A binder for this site on a Phenylobacterium response regulator has to satisfy mixed chemistry. The surface combines leucines, prolines and aromatic rings, which favor being covered, with a histidine and acidic side chains, which need polar partners if they lose their water. All structures and changes in binding described here come from computation, not experiment.

The target sequence is: MLTTRLADKARPSPDTPAGAGPPTRPAEADDPHAGLEELKVMIVDDEFLAAWHLQALLEDMGVVHSELAHDGPSALATARRFQPDLVLMDMNLGAASFDGAETARRLLAERPLRLIFITAYGDPGTLDLIHTAAPDADVLIKPANPARLRDLVVGGRRH

The starting design, a 63-residue minibinder, is: PPGISDEEYRRNMRILKRLLLEVRAEYRRSGGESPEAEREYQIRLGMLLYLSRQTRALWKRAQ

Predicted structure:
């Protein structure tokens, strides 16, 4: 019951209108986001709600192929099956797992892919670990701003 | 402090998912780009993520 009491404080206004508006896909053939429908994104985070939130943000921008992994070993197994083009990687994957930098190093050893690290800390030590494991990775500091995430996902390398 | 069972963990996570959907929906209805709307969104999201971490910690304690 502990989370229920605190969750009540996080609940949005009770006058929220009924029903989400109809999903709309404007002009997908000429949409600057047309490539996002083919993009395969894996999200690696041991905090399920955070992973699910990122997945929802990806869906809002037109990504339809995404998978969640909760630790390093499951990320490696999922990547072999799903073959992601892009990985959103949390640094801390729990005490029973190797961390996000090591997960990234192992993923890149198996196949080319883009990485966006999403981390609570932008200190030089954390950035050094990230860039040693994945020199070309982008880094986004938590909390993940939806517009900044979109810019990184859409504006990612084309070449 | 006592841990929580697998069933209580799953129930709490379902509640948090539903609340997250409501927080997202409200943010989208607000137009999403004023500093006030962004701040409120981040506060509510932060609360839900905090509760998720606490719920997982309690569940792990019982493992």
């Amino acid at each position: 019951m502990l989370t229920t009491r605190l969750a009540d404080k996080a609940r949005p206004s009770p006058d929220t209108p009924a029903g989400a508006g109809p999903p709309t896909r404007p002009a997908e053939a000429d949409d600057p986001h047309a490539g996002l429908e083919e993009l395969k994104v894996m999200i690696v985070d041991d905090e399920f709600l955070a992973a699910w939130h990122l997945q929802a943000l990806l869906e809002d921008m037109g990504v339809v192929h995404s998978e969640l992994a909760h630790d390093g070993p499951s990320a490696l197994a999922t990547a072999r099956r799903f073959q992601p083009d892009l990985v959103l990687m949390d640094m801390n994957l729990g005490a029973a797992s190797f961390d996000g930098a090591e997960t990234a190093r192992r993923l890149l050893a198996e196949r080319p892919l883009r990485l966006i690290f999403i981390t609570a800390y932008g200190d030089p030590g954390t950035l050094d670990l990230i860039h040693t494991a994945a020199p070309d990775a982008d880094v986004l500091i938590k909390p993940a701003n939806p517009a900044r995430l979109r810019d990184l996902v859409v504006g990612g390398r084309r070449h | 402090p006592p841990g929580i069972s697998d069933e209580e963990y799953r129930r709490n996570m379902r509640i948090l998912k539903r609340l997250l959907l409501e927080v997202r929906a409200e943010y989208r209805r607000s137009g999403g780009e004023s500093p006030e709307a962004e701040r409120e969104y981040q506060i509510r999201l932060g609360m839900l993520l905090y509760l998720s971490r606490q719920t997982r910690a309690l569940w792990k304690r019982a493992q």

The binder presents two helices to the site. Each trial is compared with the parent sequence, the best design up to that point.

The first trial makes K17L/E22I/E38R/R53Q. Binder K17 lies against target W52, R53 meets target E47, E38 grazes target N145, and E22 has no steady partner. Predicted affinity falls, and the variant cannot be placed reliably on the target. Removing a positive charge beside E47 may contribute, but the mutations cannot be judged separately.

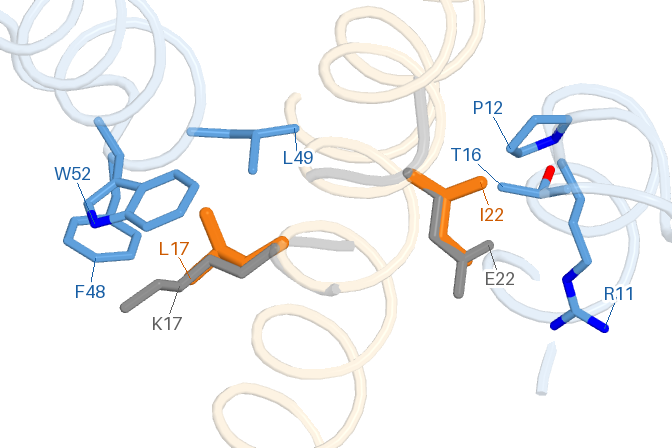
K17L and E22I near target F48, L49 and W52, with old side chains in gray, new ones in orange and target residues in blue. These views use one predicted model apiece and draw its polar contacts as dashes; the text follows the consensus of the predictions, so the two can differ.

Trial 2 makes L19A/E26K/Q42A/L51P. Of these, only Q42 has a steady contact, with target P143. The variant scores below the parent sequence, and its placement is uncertain. Alanine offers P143 less surface, and proline may disrupt the second helix because it lacks a backbone NH.

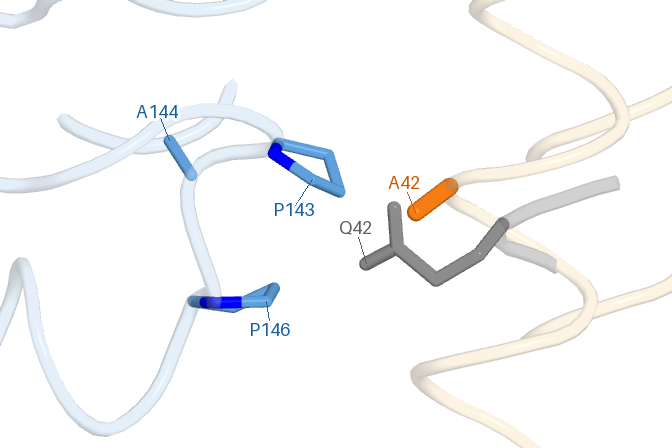
Q42A beside target P143, A144 and P146.

In trial 3, N12L/R28E changes an asparagine with no steady partner and an arginine that forms a salt bridge with target D60. Computed binding goes down, with no dependable model of the complex. Placing one carboxylate opposite another is the likelier cause.

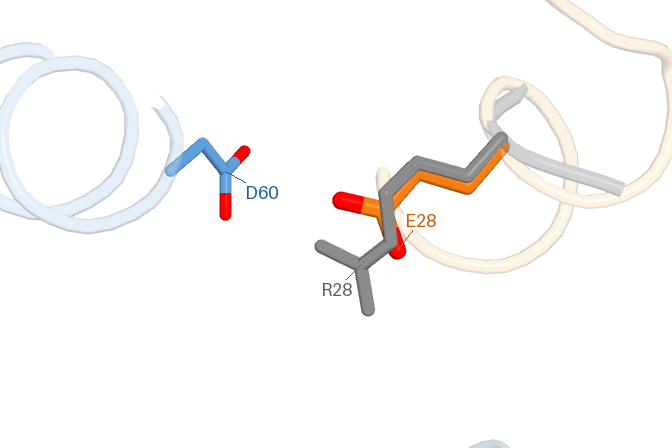
R28E and target D60.

Trial 4 makes L19I/V23A/E26R/L49K. Binder L49 rests against the target's own L49 and A50, while the others make no lasting contact. The set is predicted to be damaging and leaves the binding mode unresolved. A lysine charge is plausibly a poor match for that nonpolar patch.

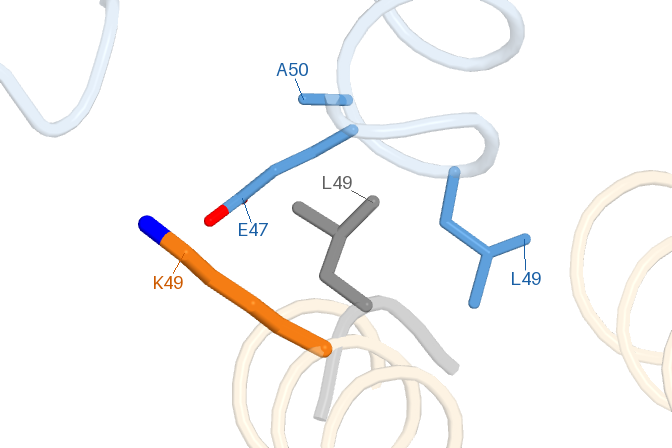
Binder L49K beside target E47, L49 and A50.

Trial 5 is R56Y alone, at an arginine that pairs with target D46. Predicted affinity falls, and no trustworthy arrangement emerges. Tyrosine can donate a hydrogen bond but has no positive charge, so the salt bridge probably matters.

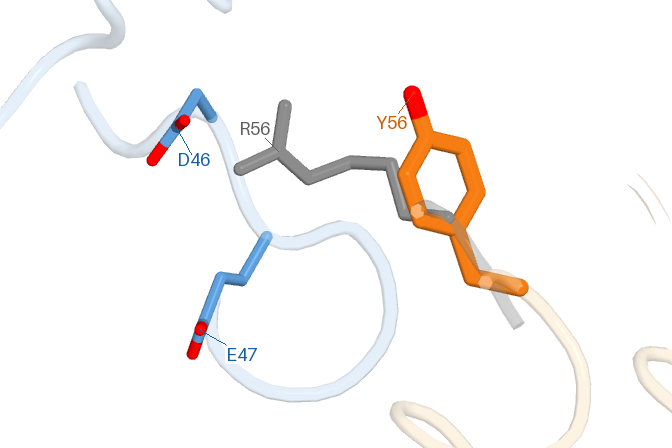
R56Y near target D46 and E47.

Trial 6 makes L45I, where the leucine lies against target H53. The mutation is predicted to be advantageous and is carried forward. Isoleucine keeps that contact, while binder Y41 now also leans against H53 and K17 reaches target L49. Moving the side-chain branch closer to the backbone may let the neighboring groups fit together better.

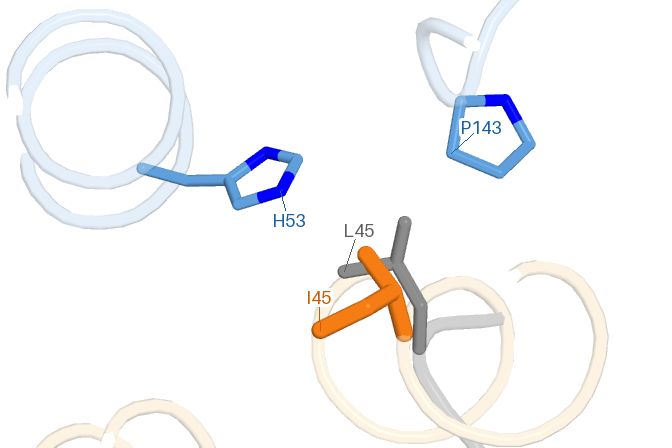
L45I with target H53 and P143.

Trial 7 makes I15E/R28K/Q42T/L49F. I15 has no steady partner, R28 pairs with target D60, Q42 touches target P143 and N145, and binder L49 covers target L49 and A50. Computed binding goes up, and all four mutations join the parent sequence.

K28 keeps the salt bridge and also lies against D60, T42 retains P143, and E15 remains free. F49 extends the leucine's coverage to target H53 and P143. This broader reach could explain the gain, although the trial does not isolate it, and some close contact is lost between K17 and target L49 and between R56 and target D46.

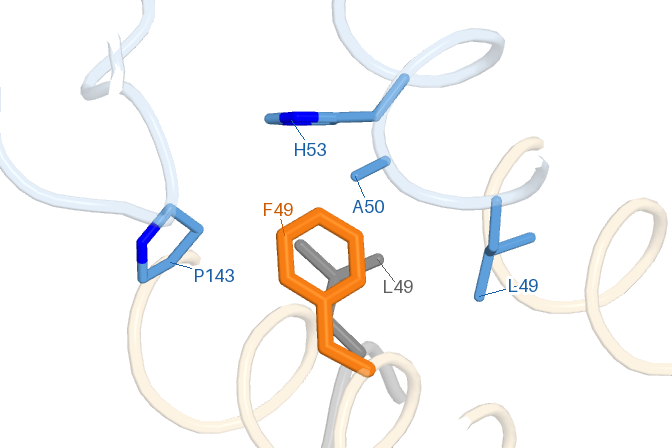
Binder L49F among target L49, A50, H53 and P143.

Trial 8 makes L16S/Y27I/T42F/I45Q. On the target, L16 touches L49, Y27 touches P146, T42 touches P143, and I45 spans H53 and P143. The variant scores far below the parent sequence and has no reliable placement. Serine and glutamine put polar groups where hydrocarbon covered the target, which may be costly, but the other two mutations also reshape contacts.

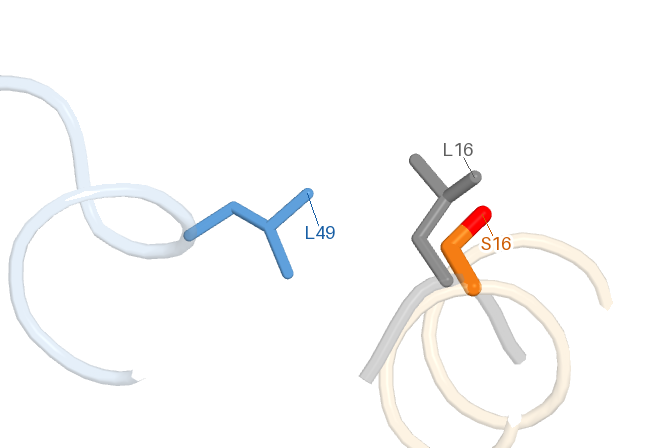
L16S beside target L49.

Trial 9 makes Y41F. The tyrosine donates or accepts a hydrogen bond at target H53, and lies against both H53 and P146. Predicted affinity falls sharply. Phenylalanine still touches both residues, but the hydrogen bond is gone. Since the side chains differ only by a hydroxyl, that bond is the likely reason: covering this histidine seems to work much better when it also has a polar partner.

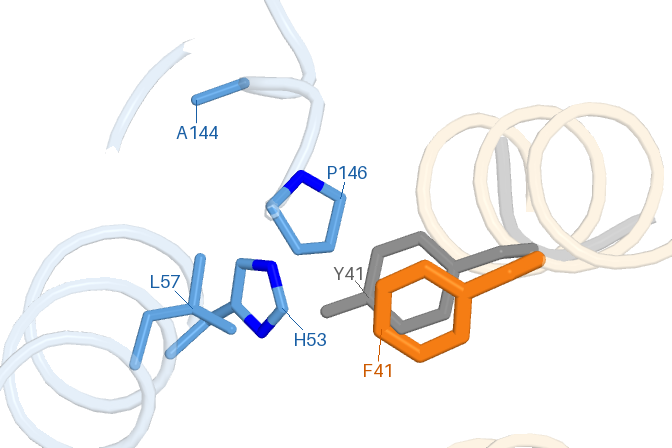
Y41F with target H53, L57, A144 and P146.

In trial 10, N12D/L20M changes a residue without steady contacts and a leucine that currently touches target L49 and H53. Computed binding goes up greatly, and both mutations are kept. D12 still has no partner, while M20 reaches target W52 as well as L49 and H53. Methionine's longer, flexible chain may fit between these side chains more closely, though a contribution from N12D cannot be excluded.

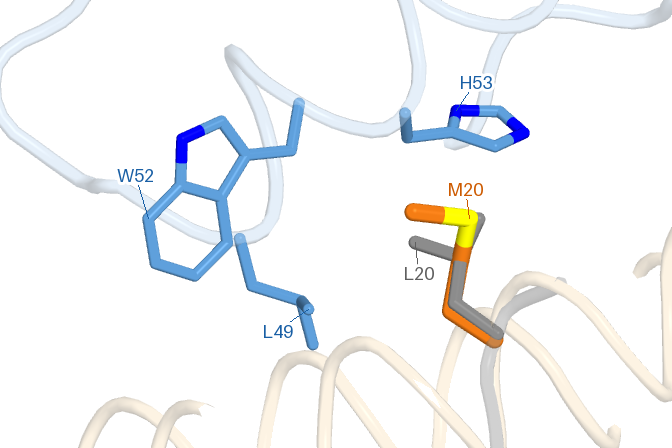
L20M against target L49, W52 and H53.

Trial 11 makes L19K/K28E/R44Y/L51I. Only K28 engages the target steadily, through its salt bridge and close contact with D60. The combination is predicted to be very harmful, and the model of the complex is unreliable. As in trial 3, a glutamate at 28 accompanies a loss, which suggests repulsion from D60, although neither trial tests it alone.

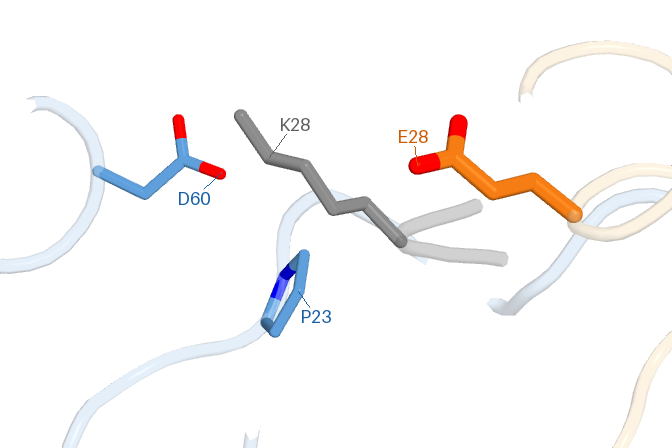
K28E with target D60 and P23.

Trial 12 makes F49L, restoring the original residue where the ring covers target L49, A50, H53 and P143. The variant scores far below the parent sequence. Leucine holds only L49 and A50, and binder I45 also loses P143. New contacts from binder M13 and K17 to target L49, and from L21 to target W52, do not compensate. This single mutation shows the predicted value of phenylalanine, probably because its ring links the target's helix to the loop carrying P143.

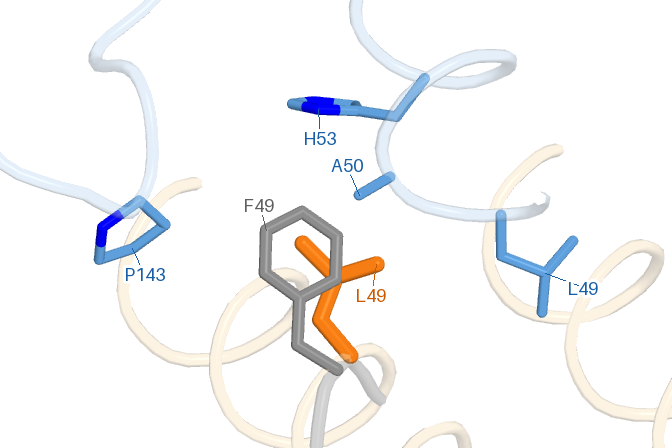
Binder F49L among target L49, A50, H53 and P143.

Trial 13 makes L19E, at a first-helix position with no steady target contact. The mutation is predicted to be tolerated, with about the same outcome, and the parent sequence stays. The binder shifts on the target, but E19 finds no lasting partner, which may be why the added charge matters little.

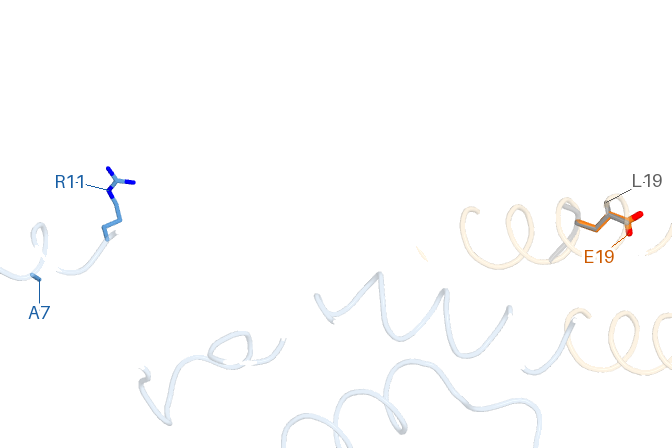
L19E with target A7 and R11.

Trial 14 makes R44M, at a second-helix position that also lacks a steady partner. Computed binding is essentially unchanged, and the mutation is not adopted. The binder again shifts, and M44 remains unengaged, so this charge appears dispensable.

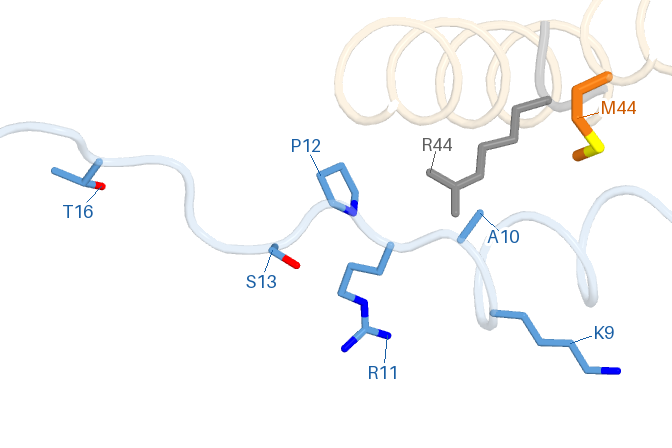
R44M with target residues K9 to S13 and T16.

Trial 15 makes K17R/R24N/G46N/M47R. K17 lies against target W52, R24 touches target A56 and forms a salt bridge with D60, G46 skims target P143, and M47 has no steady contact. Predicted affinity rises, and the variant becomes the parent sequence.

R17 stays against W52, N46 makes firmer contact with P143, and R47 remains free. N24 only brushes target H53, A56 and L57, and Y41 lies less closely against H53 while keeping its hydrogen bond. Better coverage of P143 may help, but the contacts do not fully explain the gain. Losing the salt bridge from 24 may be affordable because K28 still pairs with D60.

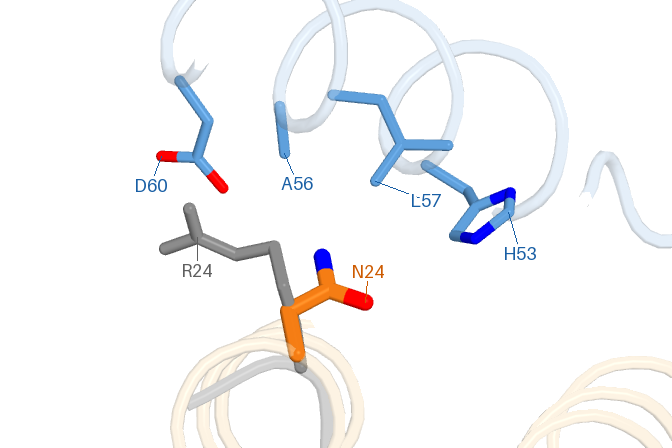
R24N near target H53, A56, L57 and D60.

Trial 16 makes M20I/Y27I/I45T/R53Y. On the target, M20 covers L49, W52 and H53, Y27 meets P146, I45 spans H53 and P143, and R53 forms a salt bridge with E47. Computed binding goes down steeply, with no credible placement. Less reach at 20, a polar group at 45, a lost ring at 27 and a lost charge at 53 could each contribute.

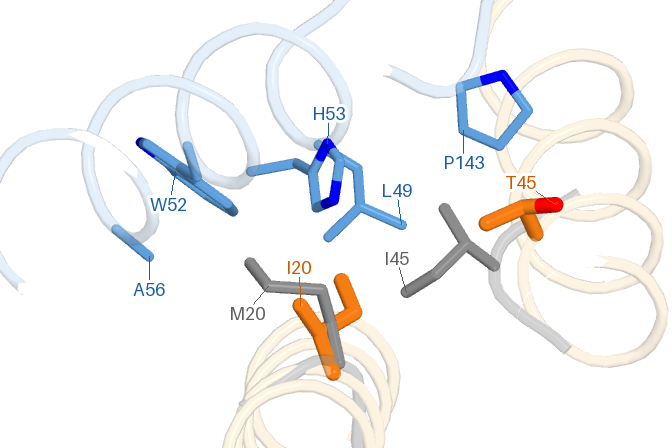
M20I and I45T with target L49, W52, H53 and P143.

Trial 17 makes Y41L/T42S/S52V/R56K. Y41 hydrogen-bonds to target H53 and touches P146, T42 meets target P143, and S52 meets target L49. R56 holds target D46 through both a salt bridge and a backbone hydrogen bond. The set is predicted to be severely damaging, and the complex is poorly defined. Given trial 9, losing the tyrosine hydroxyl may be explanation enough, so little can be concluded about the other mutations.

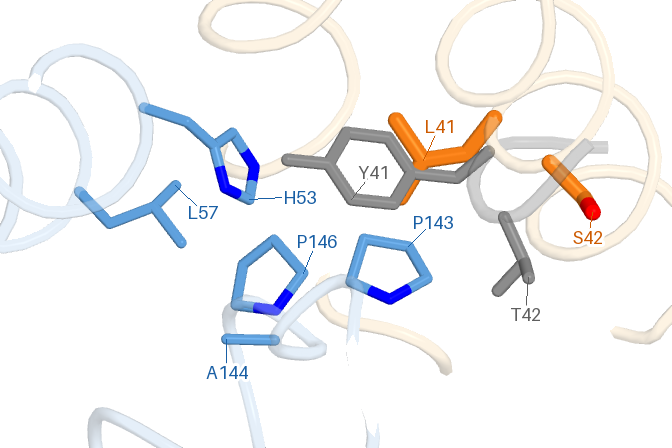
Y41L and T42S near target H53, P143 and P146.

Trial 18 makes M13K/R17E/Y27E/T42F. M13 and R17 both lie against target W52, while Y27 and T42 touch target P146 and P143, respectively. Predicted affinity falls a long way, and the binding mode is uncertain. New charges beside the tryptophan and P146 may be unfavorable, as may the bulk at 42.

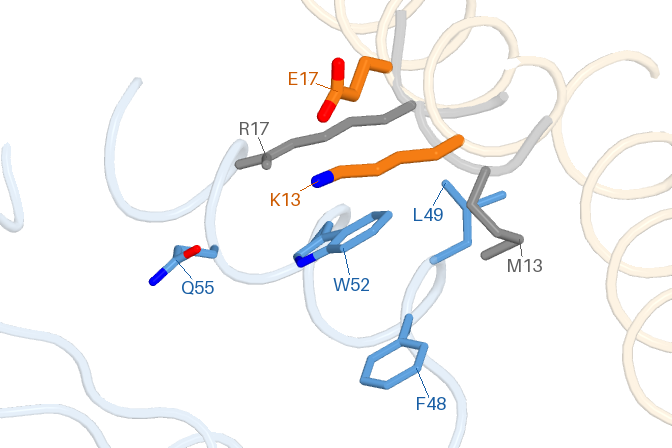
M13K and R17E near target F48, L49, W52 and Q55.

Trial 19 makes T42E/F49K. Both original residues touch target P143, and F49 also covers target L49, A50 and H53. The variant scores far below the parent sequence and cannot be positioned with confidence. Losing the ring was already costly in trial 12, and burying charges here would probably add to the penalty.

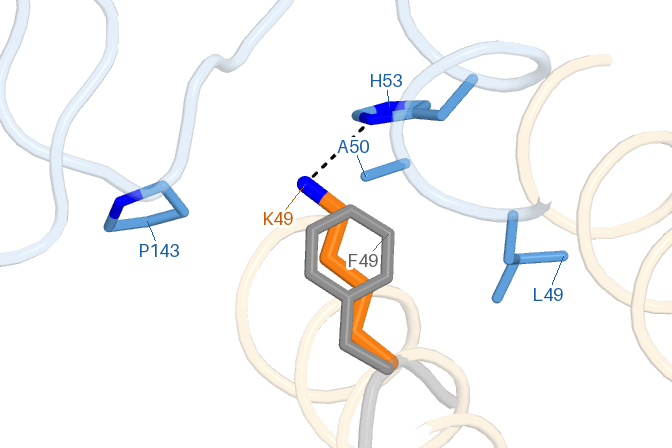
Binder F49K among target L49, A50, H53 and P143.

The best design overall comes from trial 15 and scores far above the start, with a confidently modelled interface. It carries N12D/I15E/K17R/L20M/R24N/R28K/Q42T/L45I/G46N/M47R/L49F.

Its sequence is: PPGISDEEYRRDMRELRRLMLEVNAEYKRSGGESPEAEREYTIRINRLFYLSRQTRALWKRAQ

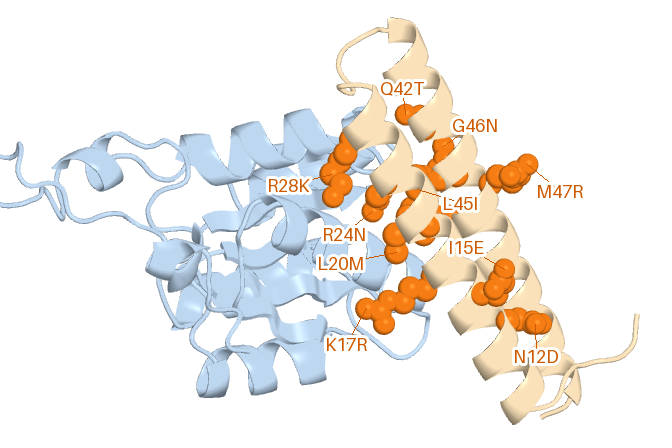
The final complex, with the target in pale blue, the binder in pale orange and side chains that differ from the start as orange spheres.

The predictions favor a binder that closely covers target L49, A50, W52, H53 and P143 while giving H53 a hydrogen bond. Single mutations provide the firmest support: phenylalanine over leucine at binder position 49, tyrosine over phenylalanine at 41, and isoleucine over leucine at 45. Methionine at 20 also appears favorable, though it was introduced with another mutation. In the final model, binder M13 and R17 flank target W52, L16 and S52 meet target L49, T42 and N46 meet target P143, and Y27 covers target P146.

Around this center, the predictions favor complementary charges. Binder R56 pairs with target D46, R53 with target E47, K28 with target D60 and E38 with target R148, although only R56 was tested alone. Binder positions 19 and 44 appear to have room for variation. The changes to avoid are removing the hydroxyl at 41, shrinking the ring at 49 and replacing the arginine at 56 with tyrosine. Less directly, the predictions also argue against an acid facing D60 and against polar or charged side chains at binder positions 16, 45 and 49.